A helical surface crowded with charges poses an awkward chemical problem. Glutamates and aspartates lie close to arginines and lysine, with a few hydrophobic side chains between them, and a binder that covers these groups has to compensate for the water it displaces. The site considered here is such a surface, on a DUF1902 domain-containing protein from Bacillota.

The target sequence: MKKIKIFLDYQCCPLWAYDEEGELICNELIDELKNETEIEEILDDIQNTYDSLFVDNDIYFEYQGFENEEEKDAFLRKISRVIDLIQLKVGGIYIVENKVNV

The starting binder, a 120-residue nanobody: QLQLVETGGGLVKPGGSLRLSCVVSGFSISTALMAWVRQAPGKELEWVSDIWPRYGLKYYADSVKGRFTISTDNAKNTLYLQMSSLKPEDTAVYYCAREDLLSASPTLYWGQGTQVTVSS

This is the structural model for those sequences.
Amino acid sequence: MKKIKIFLDYQCCPLWAYDEEGELICNELIDELKNETEIEEILDDIQNTYDSLFVDNDIYFEYQGFENEEEKDAFLRKISRVIDLIQLKVGGIYIVENKVNV
Amino acid sequence: QLQLVETGGGLVKPGGSLRLSCVVSGFSISTALMAWVRQAPGKELEWVSDIWPRYGLKYYADSVKGRFTISTDNAKNTLYLQMSSLKPEDTAVYYCAREDLLSASPTLYWGQGTQVTVSS
Repeated sequence: MKKIKIFLDYQCCPLWAYDEEGELICNELIDELKNETEIEEILDDIQNTYDSLFVDNDIYFEYQGFENEEEKDAFLRKISRVIDLIQLKVGGIYIVENKVNV
Repeated sequence: QLQLVETGGGLVKPGGSLRLSCVVSGFSISTALMAWVRQAPGKELEWVSDIWPRYGLKYYADSVKGRFTISTDNAKNTLYLQMSSLKPEDTAVYYCAREDLLSASPTLYWGQGTQVTVSS
């Protein structure tokens, strides 16, 4: 089966799709989810939240992280919830894996 | 305007049961991710459970799995938390909340809370 891995990288969509051979197909909302506006919006918010944890200017590129554990835990729950939605929509076509580490 | 009103708290002995209710107005719980959170004296807020009625999904913190059950009555726009096998560690003010999956902040709409005290 194809795989979706949910993991974070600076200025990247959290959704990474792979074929049956393990080769990356894309790093964007897949065609099977193109009409799932709620999933798209949640993934966009996850990306924006993660990107906001960095200092990125002409001199520094530095991961700052969350200010407190409550914000981090809420963020991780949000990721868990969107994974369950993705699983619900495409679980017959893709295996969905949570690979987030923050 | 948005209003969440929690009821059902009280004093119970260890091993007892309570059912908390949260009556919601201003939005439909059937389209929201609804949560119970609690705050024990001198402690930070702790997420307890949430429910996503549209998708039939329910989630529980490890500390309450098997003892608490979250549910809704969508016709009454009411969220419930059935608590069983209560322990002194469950003593807290319990809040009903709407979680916002589109916000970077954990800002939630909150009720005023209902006190649960578990004591001998």

All structures and binding outcomes here are computer predictions, not measurements. Residues are numbered sequentially along each chain, without an antibody numbering scheme. Each step makes one change to the template, meaning the best design so far.

The first step, Y55A in the binder's CDR2 loop, reduces predicted binding. The tyrosine hydrogen-bonds to target E38 and rests against target L85 and L88, whereas alanine only grazes the leucines. The pose also shifts: binder L33 meets target R81, but binder Y59 and L101 lose packing contacts. The large ring probably helps hold the nanobody in position.

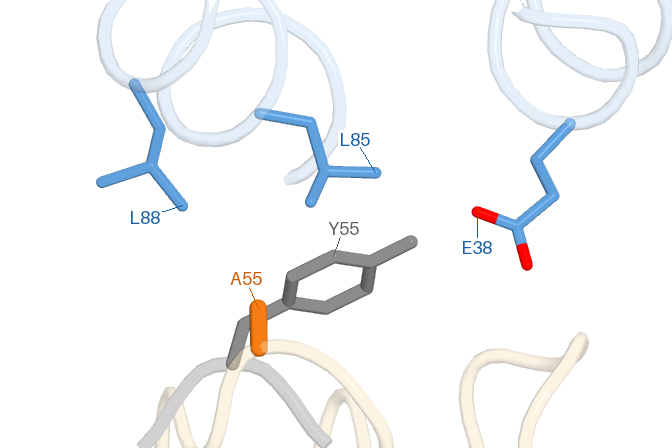
Y55A beside target E38, L85 and L88, with the old side chain in gray, the new one in orange and target residues in blue. Throughout, dashed lines are the polar contacts of just the one model drawn; only those that persist from model to model count as bonds in the text.

L102T, in CDR3, comes out ahead in the prediction. Leucine lies against target E41 and I42, while threonine keeps only the E41 contact. A smaller, polar side chain may suit the edge of a glutamate better, though the contacts alone do not establish why. L102T becomes part of the template.

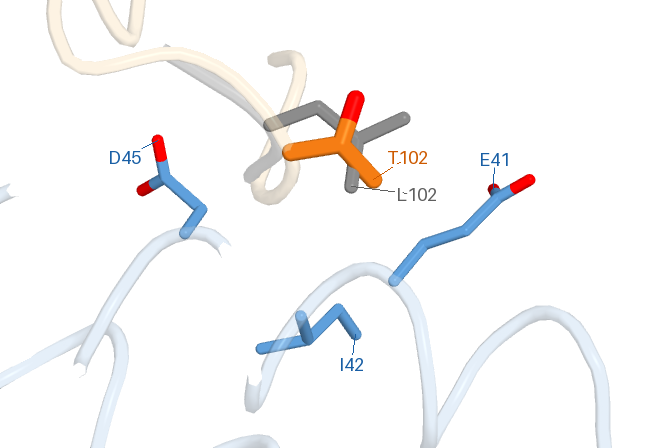
L102T with target E41, I42 and D45.

With E99T, also in CDR3, predicted binding is unchanged. Neither side chain makes a lasting contact with the target here, so removing the charge appears to cost little. The template keeps E99.

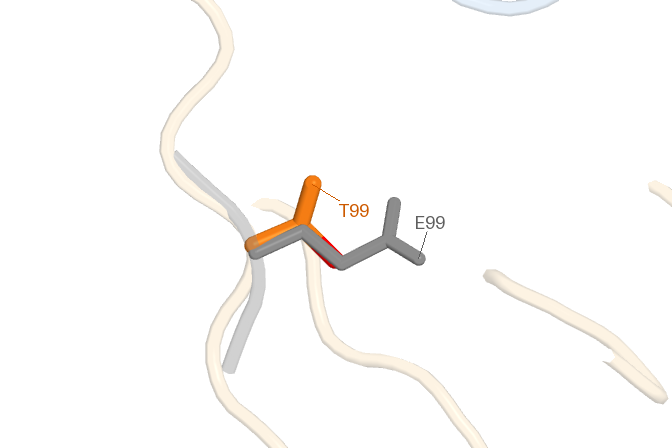
E99T, with no target residue close enough to be drawn.

L57E in CDR2 comes out behind in the prediction. Leucine skims target D84 and L88, and glutamate brings a negative charge close to that same aspartate. Repulsion is the likely cause, despite a new contact between binder L33 and target R81. L57 stays.

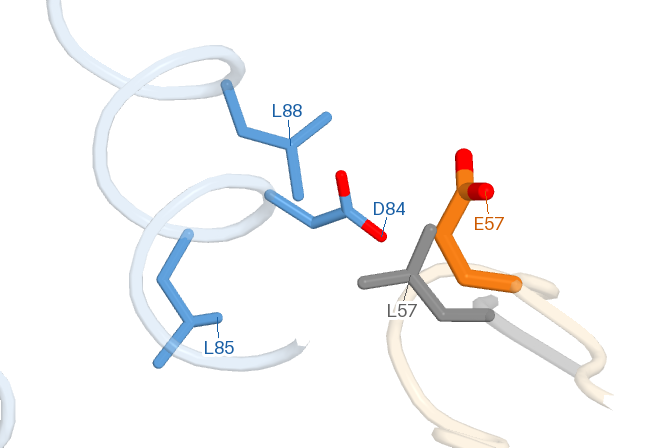
L57E near target D84, L85 and L88.

T102E returns to CDR3 and lowers predicted binding. Glutamate still leans on target E41, as threonine does, but its carboxylate now sits near those of target E38 and E41. The position seems to favor a small, neutral side chain over either a larger hydrophobic one or an acid. The template retains threonine.

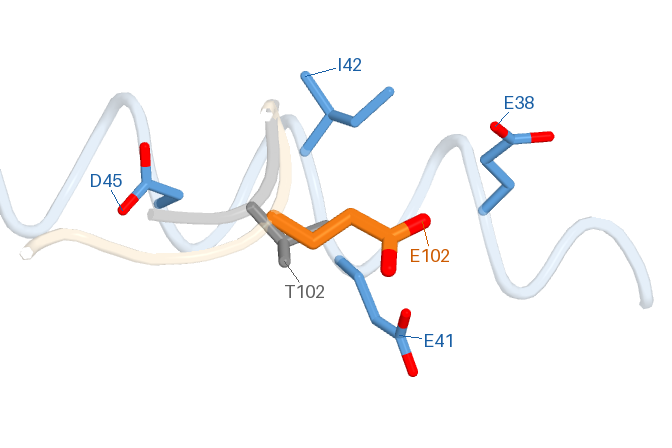
T102E among target E38, E41, I42 and D45.

D50G, in CDR2, sharply reduces predicted binding. The aspartate forms a salt bridge with target R81, and with glycine in its place the nanobody can no longer be positioned with confidence. Losing the charge pair is a plausible explanation, although glycine's backbone flexibility could also contribute. The change is dropped.

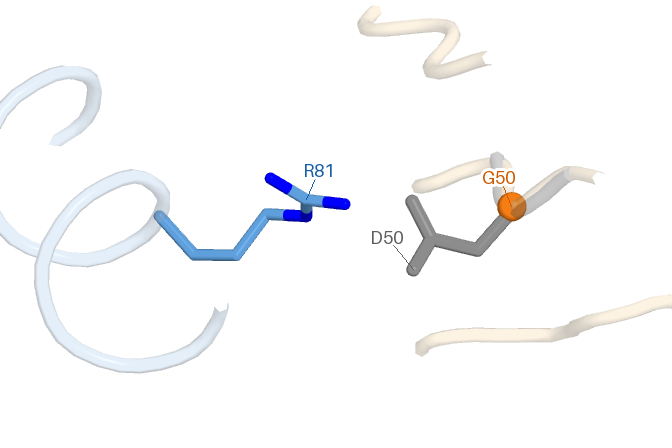
D50G laid onto the earlier design's pose, with target R81.

P106L in CDR3 leaves the prediction level. Proline only brushes target A74, and leucine settles against it more fully. This small hydrophobic contact brings no evident advantage, so proline remains.

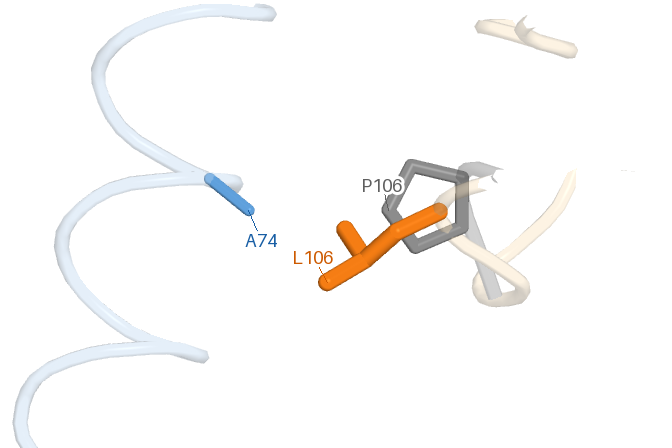
P106L next to target A74.

At the neighboring CDR3 position, T107Y improves predicted binding. Threonine has no consistent partner on the target, while tyrosine just reaches target R77. Aromatic rings can interact favorably with arginine's flat, positively charged end, but so light a contact makes that explanation tentative. The template now carries L102T/T107Y.

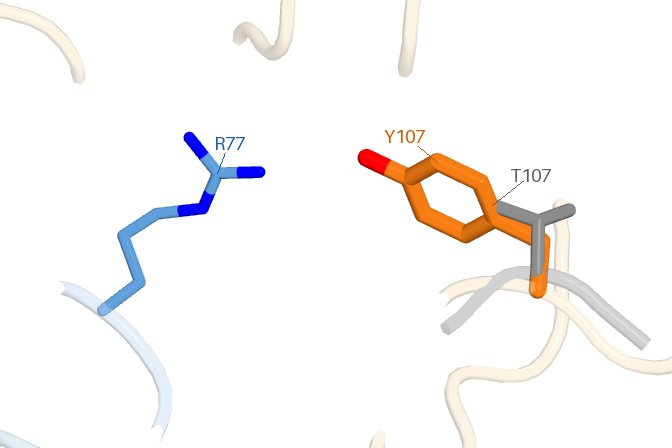
T107Y with target R77.

D100S, again in CDR3, makes no appreciable difference to predicted binding. Both residues sit at the fringe of target K78. Elsewhere, target R77 gains a salt bridge from binder E99 and a hydrogen bond from binder Y107, and binder T102 meets target I42. The extra contacts do not translate into a better result, and D100 is kept.

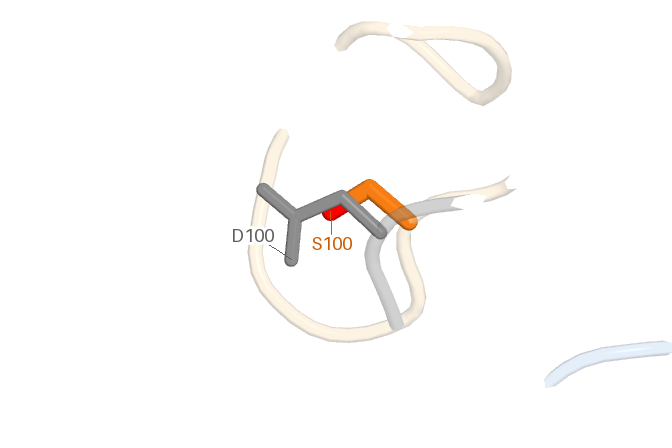
D100S, with no target residue near enough to show.

R54K in CDR2 comes out about even in the prediction. Arginine forms a salt bridge with target E38, which lysine scarcely reaches, while binder Y107 gains a hydrogen bond to target R77. Either the bridge contributes little or the new bond offsets its loss. Arginine stays in the template.

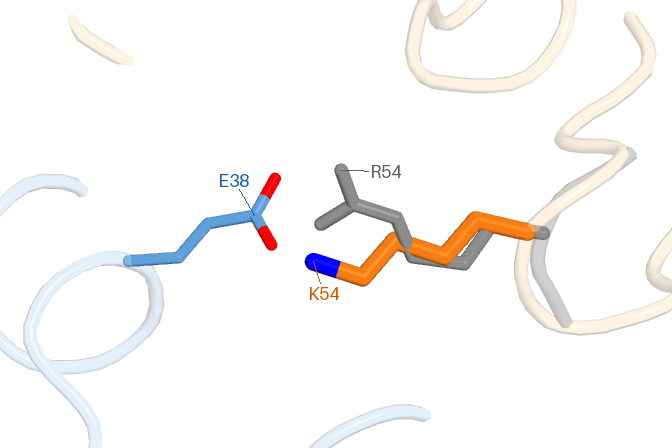
R54K beside target E38.

Predicted binding is also unchanged by A104S in CDR3. Alanine and serine both make only glancing contact with target D45 and K78, and the added hydroxyl finds no steady partner. The change is not carried forward.

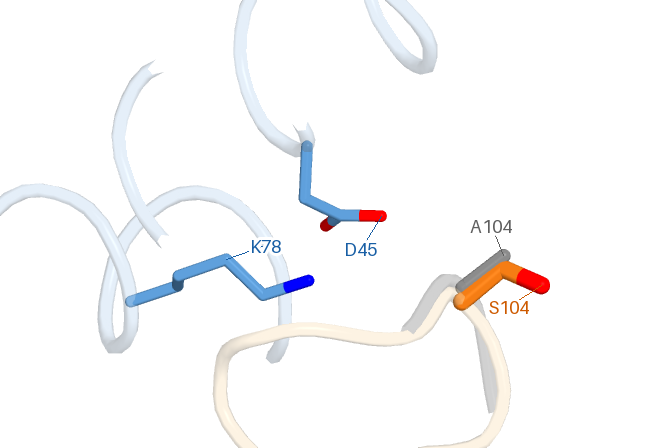
A104S with target D45 and K78.

D50F falls far behind the template in the prediction. The ring at this CDR2 position lies against target R81 but cannot replace aspartate's charge. Binder E99 takes up a salt bridge with that arginine, binder W52 loses its contact with it, and binder Y55 trades packing against target L88 for E38. A salt bridge from elsewhere apparently cannot make up for disturbing the arrangement around D50, which is retained.

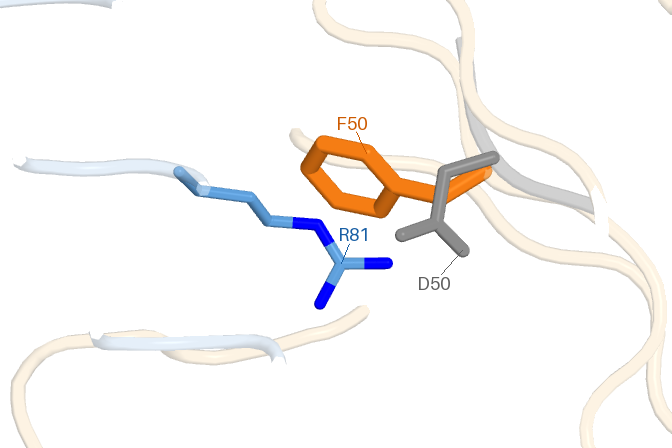
D50F with target R81.

K58T, in CDR2, leaves predicted binding where it was. Although the residues on either side reach the target, neither lysine nor threonine engages it steadily from this position. The template keeps K58.

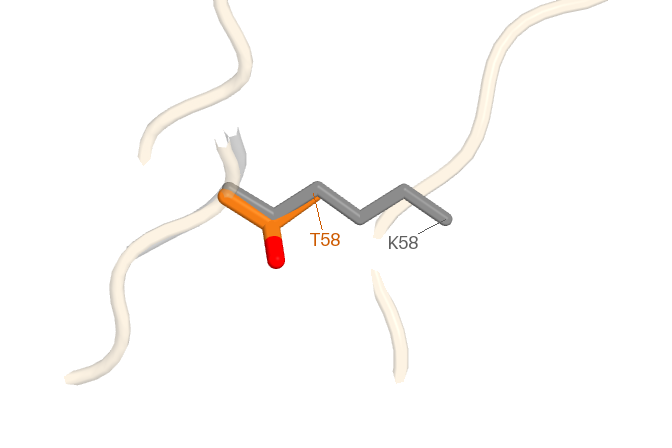
K58T, with no target residue within drawing distance.

In CDR1, T31S is likewise neutral in the prediction. It removes a methyl group from a residue that has no persistent target contact before or after, and it is not adopted.

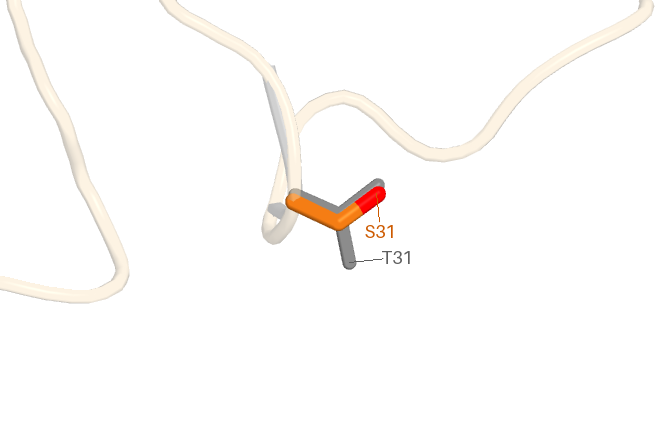
T31S, with no target residue close enough to appear.

Y107W in CDR3 ties with the template in predicted binding. Tryptophan makes fuller contact with target R77 than tyrosine does, and binder E99 gains a salt bridge to the same arginine. Either aromatic residue seems to serve here, with no further reward for the larger one. Tyrosine remains.

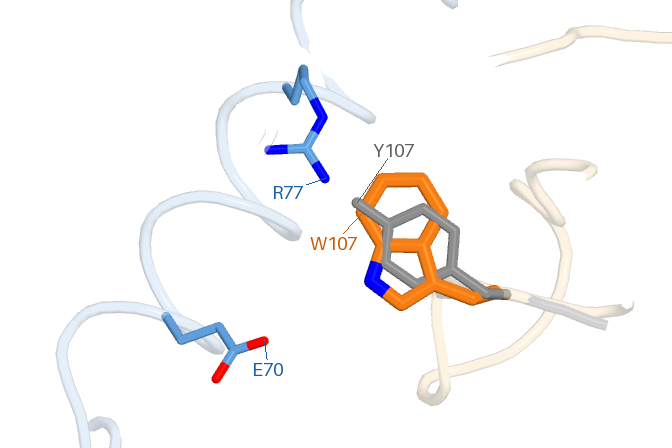
Y107W near target E70 and R77.

D50Y in CDR2 reduces predicted binding. Tyrosine gives up the salt bridge, rests against target R81 and hydrogen-bonds to target D84, while binder Y59 loses those same two interactions. Binder W52 also gains contact with target I42, and binder Y55 moves from target L88 to lie against E38 and K89. The hydroxyl's bond may explain why the loss is smaller than with phenylalanine or glycine, but all three replacements lack the negative charge, and aspartate stays.

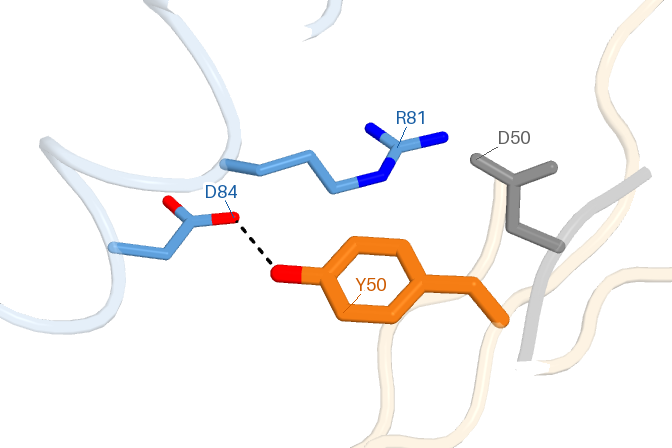
D50Y with target R81 and D84.

With L101W in CDR3, predicted binding is greatly reduced. Leucine fits among target I42, K78 and R81, where the long stems of lysine and arginine can offer hydrophobic surface. Tryptophan keeps the first two contacts but loses R81, and binder T102 comes away from target E41. New contacts from binder W52, Y55 and the S103 backbone, to target I42, E38 and D45 respectively, do not compensate. The indole is probably too bulky for this space, and the template keeps leucine.

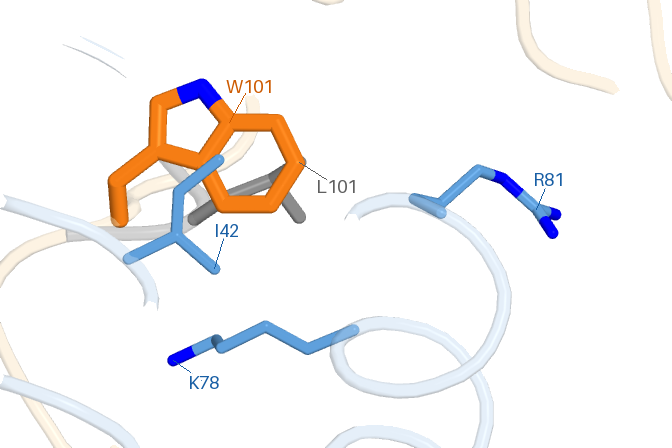
L101W among target I42, K78 and R81.

W52D, in CDR2, leaves predicted binding essentially unchanged. Tryptophan covers parts of target R81 and L85, whereas aspartate only grazes L85. Binder Y55 loses its hydrogen bond to target E38, and the backbone of binder A104 gains one to target D45. The contacts do not readily explain why so drastic a change is tolerated. W52 is retained.

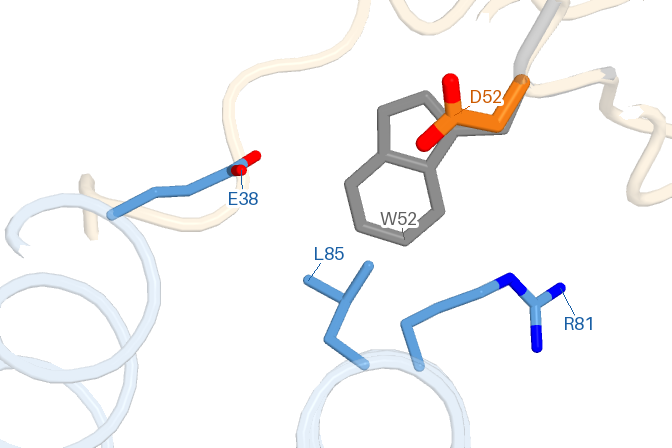
W52D with target E38, R81 and L85.

The best design overall is L102T/T107Y, which comes out far ahead of the starting nanobody in the prediction. Its interface is modelled with moderate confidence.

Its sequence: QLQLVETGGGLVKPGGSLRLSCVVSGFSISTALMAWVRQAPGKELEWVSDIWPRYGLKYYADSVKGRFTISTDNAKNTLYLQMSSLKPEDTAVYYCAREDLTSASPYLYWGQGTQVTVSS

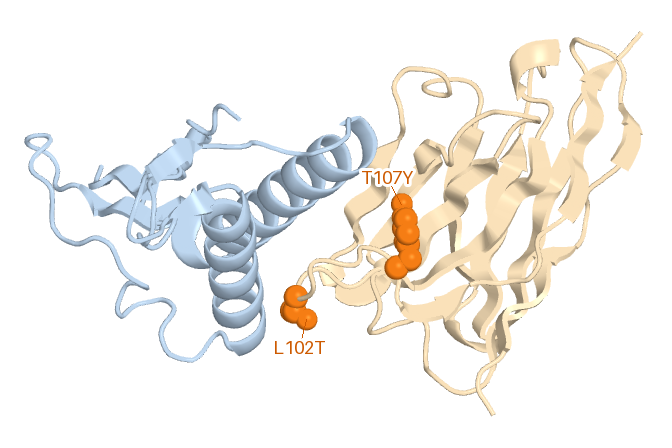
The whole final complex, with the target in pale blue, the binder in pale orange and the side chains changed by L102T/T107Y as orange spheres.

Against this target, the predictions favor a binder organized around target R81, with an aspartate at binder position 50 to pair with its charge and a leucine at 101 to fit between it and target I42 and K78. They also favor tyrosine over alanine at binder position 55, against target L85 and L88. At the margins, they prefer a small, neutral threonine at 102 beside target E41 and an aromatic residue at 107 near target R77.

In the modelled complex, binder W47 also meets target R77, binder Y59 spans target R81 and D84, and the binder's S103 backbone hydrogen-bonds to target K78. Binder framework residue E44 sits close to the like charge of target E70. No step tests these positions, so their importance is unknown. Binder positions 52 and 54 touch the target but tolerate the one replacement tried at each.

The predictions argue against removing the charge at binder position 50, crowding 101 with a large ring, or placing acids at 57 and 102, where they face the target's own carboxylates. Added contacts alone are a poor guide on this surface, where matching the local charge and the available space appears to matter more.